# Fitting a minibinder to a DUF218 domain

A phenylalanine sits amid arginines and lysines on a DUF218 domain-containing protein from Cyanobacteriota, giving our target an oily patch with a positively charged rim.

Target: MAFVLPLIIWWGYKEVQNQFVQPQAVVVLGGSTRRLEREKFTAEFVRQHPNIPIWITGGSPPRFTQRVFTKAGVDPKRLHLDYEAVDTVTNFTTLVDDLQARGIKSVYLITSDFHMRRACVIGEIILGSRGIYLKPVPVPSEKPPESIEKSIRDGARAILWIATGYTGVDAAKNKR

Starting 65-residue minibinder: SEAEEFLYERFKDNEEIRKELKEIYKDYMKFFRDDAKSNGKELSEEEVEEYVEDFMQWVKRKFNL

Predicted structure:
């Protein structure tokens, strides 16, 4: 009995801590959409969160994105636009050092609902490896869910990145 | 247009990507034209050139051109 109580207390503390970790930033997984659904959704969402920074990876063209946020009354200085990412894994690996360097421990994760499972699998691996919680905020879509094969493949690539720093996308074979 | 010629030259071997980017370009320019009209204005030649360049640079980054 003596060992069960400390384990229960530790487990309860961990669950409560996770609920009390307030998101300190917004991370939007990009991908071009023809109607800027993701950017428009984000702009409305962050009006209710007026002082946190916004990272958008692989998003729409910069002037387009900035105008969408300006029209919604969101200061574009809050925007961090990153275009280095080429897939879901690199969306997270390009950002994680910046988030960690700023002491960010929790983020809202915005992406389309059909993509959210893969995004959460990969995000939990990559951001979780650096102690960063994510809170999913799916953007409604009419698309069917992504194939589970993509989640498995990208999960393996995320694990490879943890072990080596390699993303598995580079044709030029740069080792870090 | 300049954007359409750019897309044709860079993506002539992949019609599916070229068509998708052309549709994105059309939606992009429509957004700015509609935004200008909502303020009682039309885009100037200089503004159109800036937006076209913004789009082309974005394509170059996205596809490592």
């Amino acid at each position: 009995m003596a060992f069960v109580l400390p384990l229960i207390i530790w487990w309860g503390y961990k669950e409560v801590q996770n609920q009390f970790v307030q998101p300190q930033a917004v991370v939007v997984l990009g991908g071009s959409t023809r109607r800027l659904e993701r950017e428009k959704f984000t702009a409305e969402f962050v009006r209710q969160h007026p002082n946190i920074p916004i990272w958008i990876t692989g998003g729409s063209p910069p002037r387009f994105t900035q105008r969408v946020f300006t029209k919604a009354g969101v200061d574009p200085k809050r925007l961090h636009l990153d275009y280095e990412a080429v897939d879901t894994v690199t969306n997270f690996t390009t950002l994680v050092d910046d988030l960690q360097a700023r002491g960010i421990k929790s983020v809202y994760l915005i992406t389309s609902d059909f993509h959210m499972r893969r995004a959460c699998v990969i995000g939990e691996i990559i951001l979780g490896s650096r102690g960063i919680y994510l809170k999913p905020v799916p953007v409604p879509s009419e698309k069917p869910p992504e194939s589970i094969e993509k989640s498995i493949r990208d999960g393996a690539r995320a694990i490879l990145w943890i072990a080596t720093g390699y993303t598995g996308v580079d044709a030029a074979k740069n080792k870090r | 247009s300049e954007a359409e010629e750019f897309l044709y030259e860079r993506f002539k071997d992949n019609e599916e990507i070229r068509k998708e980017l052309k549709e994105i370009y059309k939606d992009y320019m429509k957004f700015f034209r509609d935004d200008a009209k909502s303020n009682g204005k039309e885009l100037s030649e200089e503004e159109v050139e800036e937006y076209v360049e913004d789009f082309m640079q974005w394509v170059k980054r996205k596809f490592n051109l």

That phenylalanine is the target's Phe64, and the binder meets it with Tyr28, Phe31 and Phe32 from helix 2. Binder helix 3 runs past the target's Arg63 and Tyr83.

Every structure and binding verdict here comes from computation, not experiment. Each variant is made from, and compared with, the best design so far, called the reference.

## 1. Asp54→Met/Lys62→Tyr

With Asp54→Met/Lys62→Tyr applied, predicted binding is greatly reduced. In the reference, Asp54 on helix 3 rests against the target's Arg63 and hydrogen-bonds to its backbone, while the binder's Lys62 has no lasting contact. The variant cannot be placed reliably. Losing the aspartate is the likelier cause, though the changes come together.

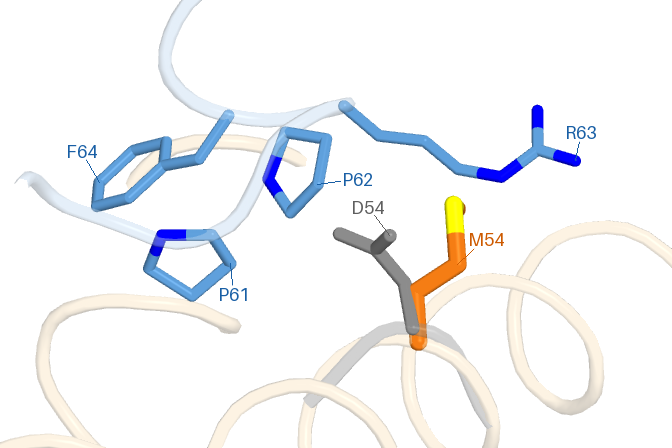
Asp54→Met overlaid on the earlier pose, with the old side chain gray, the new one orange and target residues Pro61 to Phe64 blue. Throughout, dashed lines are the polar contacts of just the one model drawn; a bond that most other predictions lack is treated as absent in the text.

## 2. Glu20→Gln/Asp54→Asn

The Glu20→Gln/Asp54→Asn variant has sharply diminished predicted binding. Glu20, on helix 2, has no regular partner, and Asn keeps the shape of Asp54 without its charge, yet no dependable pose emerges. Charge may matter, since both changes remove an acid from a binder facing a basic site.

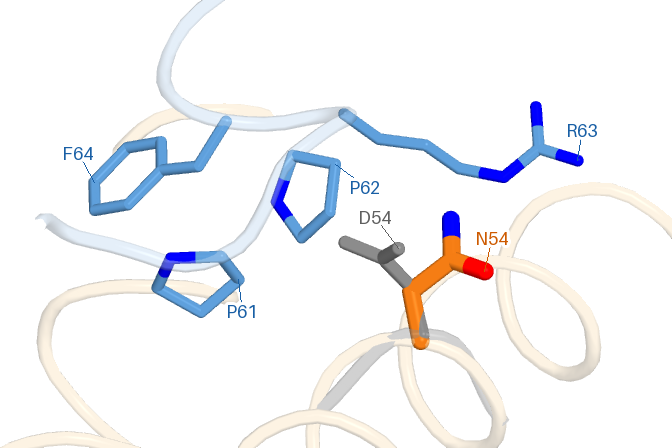
Asp54→Asn overlaid on the earlier pose, near target Pro61 to Phe64.

## 3. Glu23→Tyr

For Glu23→Tyr, the computed call is about even. Helix 2 trades a salt bridge to the target's Arg34 for a ring lying against it. The binder's Glu20 picks up a bridge to that arginine, which may compensate.

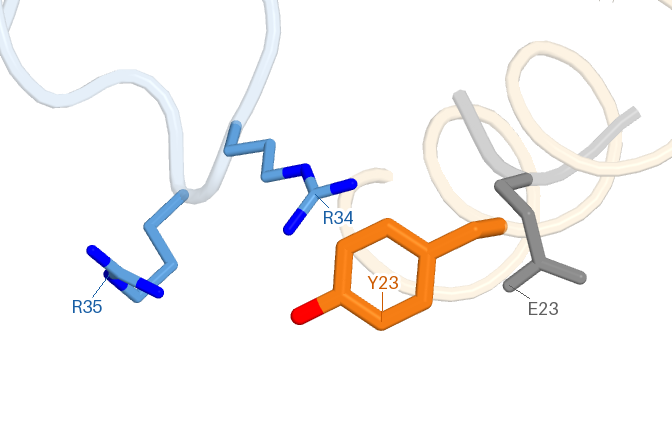
Glu23→Tyr with target Arg34 and Arg35.

## 4. Asp27→Trp

The binder bearing Asp27→Trp is expected to engage the target less tightly than the reference. This helix 2 position gives up its salt bridge to the target's Arg34 and instead leans on target Arg35, Leu36 and Phe64. The added packing apparently does not repay the lost charge pair.

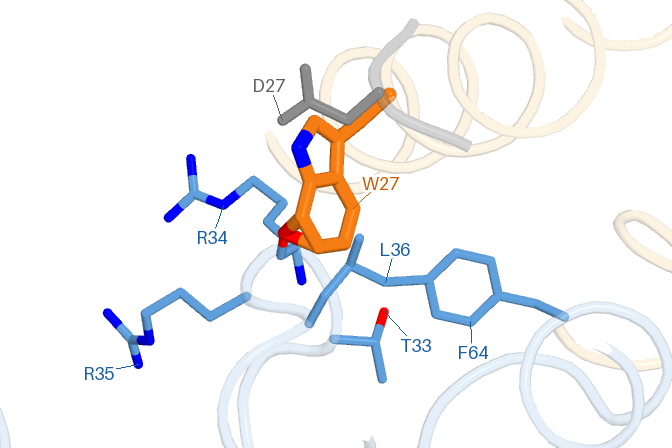
Asp27→Trp with target Arg34, Arg35, Leu36 and Phe64.

## 5. Asp54→Lys

Against the reference, Asp54→Lys is predicted to make a much poorer binder. No trustworthy complex forms. Lysine cannot accept the backbone hydrogen bond, and its charge probably repels the target's Arg63.

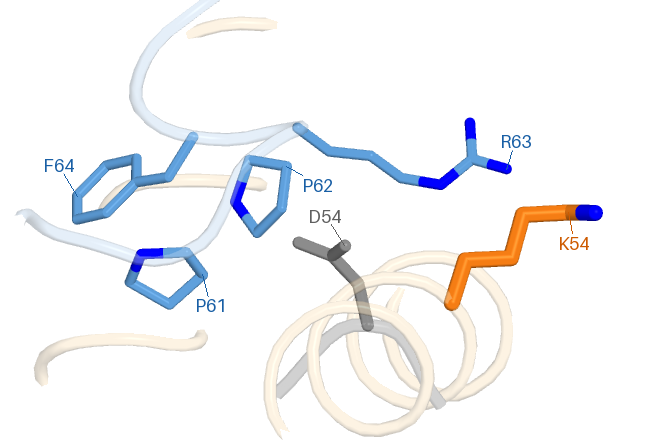
Asp54→Lys overlaid on the earlier pose, near target Pro61 to Phe64.

## 6. Asp54→Tyr/Trp58→Tyr

In our computational screen, Asp54→Tyr/Trp58→Tyr weakens binding severely. Trp58, on helix 3, normally hydrogen-bonds to the backbone of the target's Gly59 and covers target Ser60, Pro61 and Tyr83. The variant's placement is uncertain, and with Asp54 also gone, we cannot tell what the smaller ring at 58 costs.

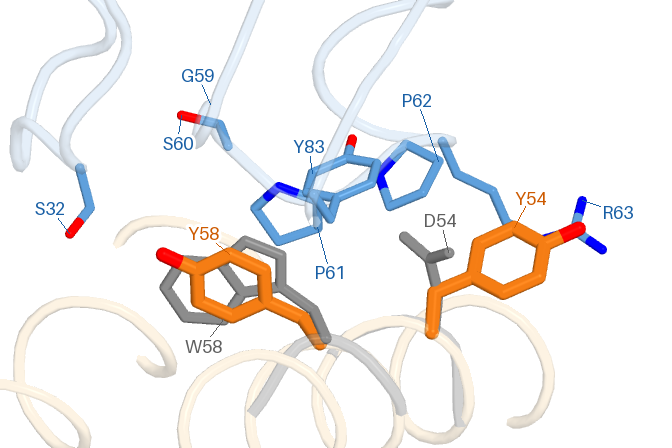
Asp54→Tyr/Trp58→Tyr overlaid on the earlier pose, near target Gly59, Pro61, Arg63 and Tyr83.

## 7. Asn39→Ala

With Asn39→Ala applied, predicted binding is roughly maintained. Asn39, on helix 2, only grazes the target's Arg67, so alanine seems to give up little by losing touch.

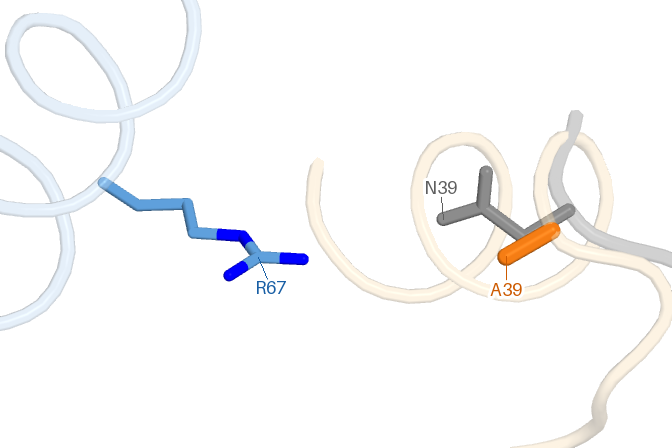
Asn39→Ala with target Arg67.

## 8. Tyr28→Glu/Trp58→Tyr

The Tyr28→Glu/Trp58→Tyr variant has greatly diminished predicted binding. Tyr28 ordinarily lies on the target's Pro61 and Phe64, a nonpolar surface ill suited to a carboxylate. The model finds no convincing pose, and either change could be responsible.

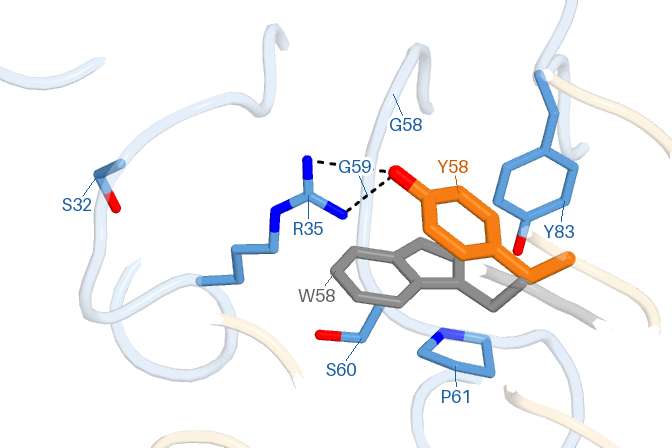
Trp58→Tyr with target Gly59, Ser60, Pro61 and Tyr83.

## 9. Asp54→Ala

For Asp54→Ala, the computed call is far worse. Again the complex is unresolved. Alanine adds neither bulk nor positive charge, which suggests that the shared problem at this position is losing the carboxylate beside the target's Arg63.

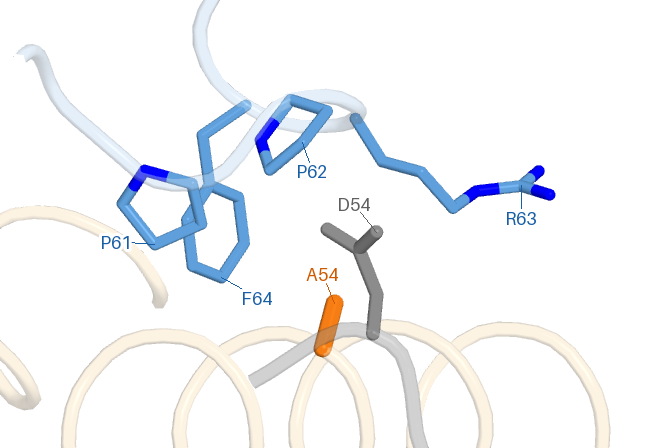
Asp54→Ala with target Pro61 to Phe64.

## 10. Glu20→Leu/Asp35→Ile

The binder bearing Glu20→Leu/Asp35→Ile is expected to hold the target far less tightly than the reference. Asp35, on helix 2, forms salt bridges with the target's Arg67 and Lys71, which isoleucine cannot do. That plausibly explains the absence of a reliable pose, although Glu20 changes too.

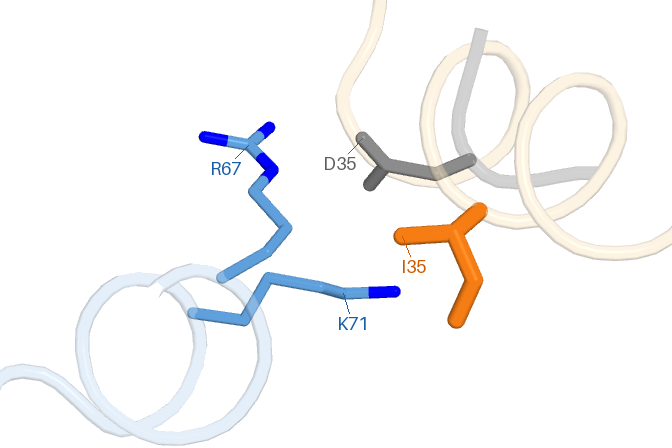
Asp35→Ile overlaid on the earlier pose, near target Arg67 and Lys71.

## 11. Phe32→Val

Against the reference, Phe32→Val is predicted to leave a much weaker binder. Phe32 presses against the target's Phe64 and Arg67, whereas the variant has no well-defined docking position. Valine is probably too short to fill that space, and is less comfortable in a helix.

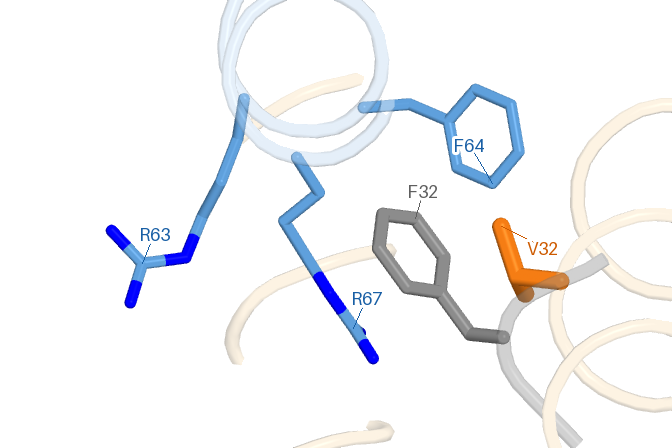
Phe32→Val with target Arg63, Phe64 and Arg67.

## 12. Ser38→Glu

In our computational screen, Ser38→Glu strengthens binding. Serine at this helix 2 position has no consistent target contact, but the longer, negatively charged glutamate reaches the target's Lys71. The new salt bridge likely explains the gain, and this variant becomes the reference.

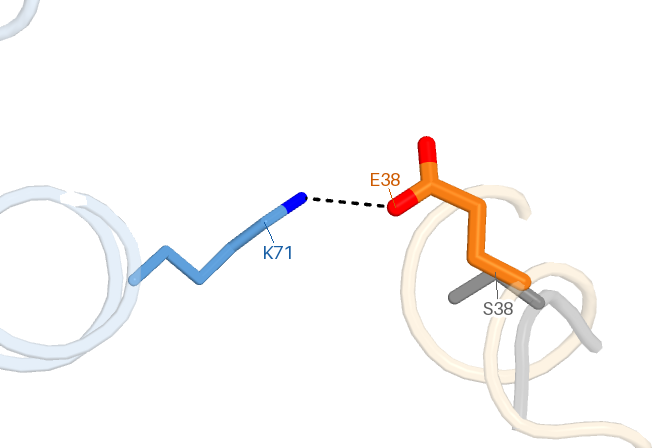
Ser38→Glu with target Lys71.

## 13. Ile24→Phe

With Ile24→Phe applied, predicted binding is enhanced. On helix 2, isoleucine touches the target's Arg34, while phenylalanine settles on target Leu36 and Pro61, natural partners for a nonpolar ring.

Elsewhere, the binder's Glu20 gains a hydrogen bond to target Thr33, and Leu21 packs there too. Asp54 exchanges its backbone hydrogen bond for a salt bridge with target Arg63, and Phe32 loses touch with target Arg67. The benefit may therefore involve more than the ring. Phe24 joins Glu38 in the reference.

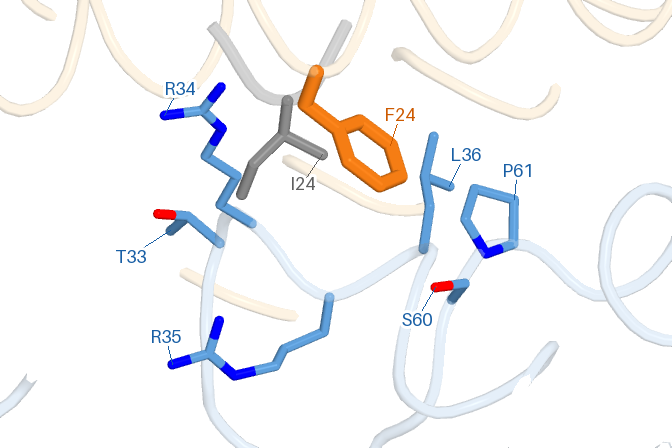
Ile24→Phe with target Thr33, Arg34, Leu36 and Pro61.

## 14. Phe24→His/Asp27→Glu

The Phe24→His/Asp27→Glu variant has diminished predicted binding. Histidine stays on the target's Leu36 and hydrogen-bonds to the backbone of target Thr33, but leaves Pro61. Glu27 keeps the Leu36 contact that Asp27 now has, also touching target Arg35 and forming a salt bridge with target Lys40. Meanwhile, the binder's Glu50 loses its bridge to target Arg63. With gains and losses mixed, the contacts do not clearly explain the decline.

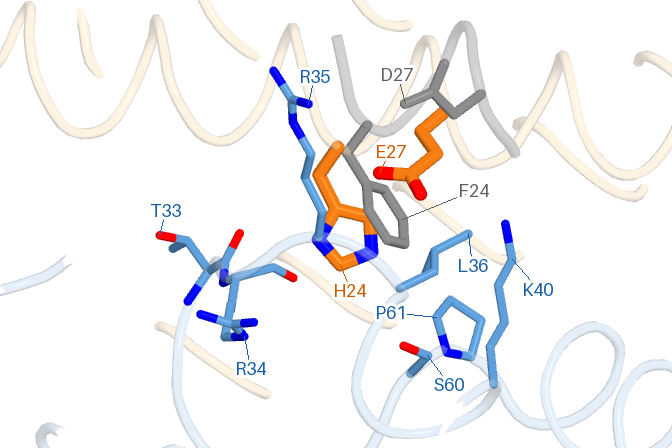
Phe24→His/Asp27→Glu with target Thr33, Leu36, Lys40 and Pro61.

## 15. Phe24→Gln/Asn39→Glu

For Phe24→Gln/Asn39→Glu, the computed call is better. Gln24 gives up the packing on the target's Leu36 and Pro61 and merely brushes target Arg34. Glu39 turns a glancing contact with target Arg67 into a salt bridge.

The binder also shifts. Tyr28 gains contact with target Leu36 and Ser60, hydrogen-bonding to the latter, while Glu20 and Leu21 leave target Thr33 and Phe31 leaves target Phe64. Both the bridge and the new seating may help, so neither change earns sole credit. Both are kept.

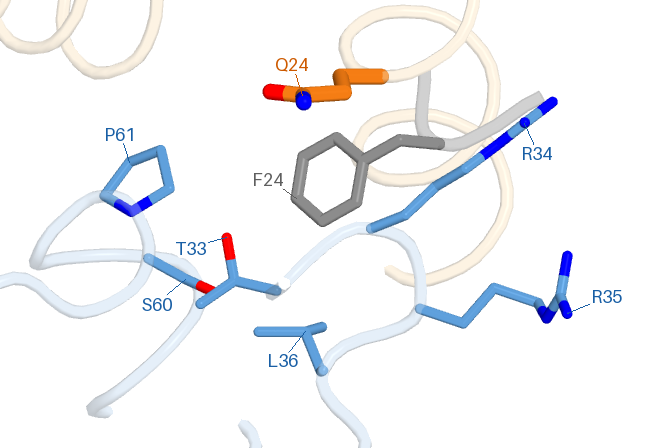
Phe24→Gln with target Arg34, Leu36 and Pro61.

## What this target wants

The best design carries Ile24→Gln/Ser38→Glu/Asn39→Glu. It has a confidently modelled interface and is predicted to bind far better than the start.

Final sequence: SEAEEFLYERFKDNEEIRKELKEQYKDYMKFFRDDAKEEGKELSEEEVEEYVEDFMQWVKRKFNL

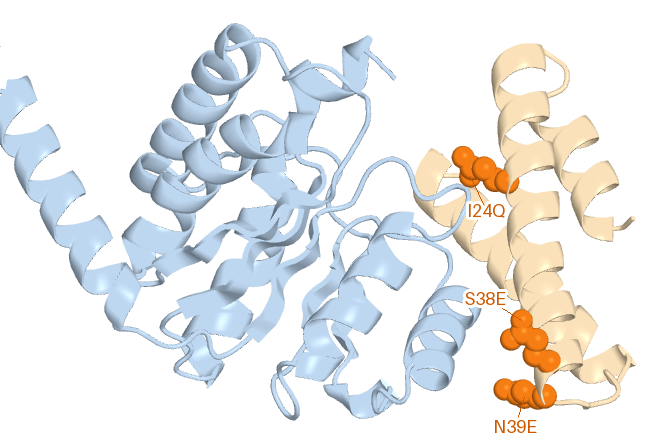
The final complex, with the target pale blue, the binder pale orange and side chains that differ from the start as orange spheres.

The predictions favor an aromatic center surrounded by acids. Binder Tyr28, Phe31, Phe32 and Tyr51 cover the patch around the target's Phe64, and Trp58 lies over the target's Gly59–Pro61 loop. Of these, only Phe32 is tested alone.

Around that center, the models favor binder Asp54 beside target Arg63, Asp27 beside target Arg34, and Asp35, Glu38 and Glu39 facing target Arg67 and Lys71. Binder position 23 tolerates tyrosine, and position 24 appears in improved designs as either phenylalanine or glutamine.

Above all, the predictions argue against replacing Asp54, shrinking Phe32, or trading the acids at 27 and 35 for hydrophobic bulk.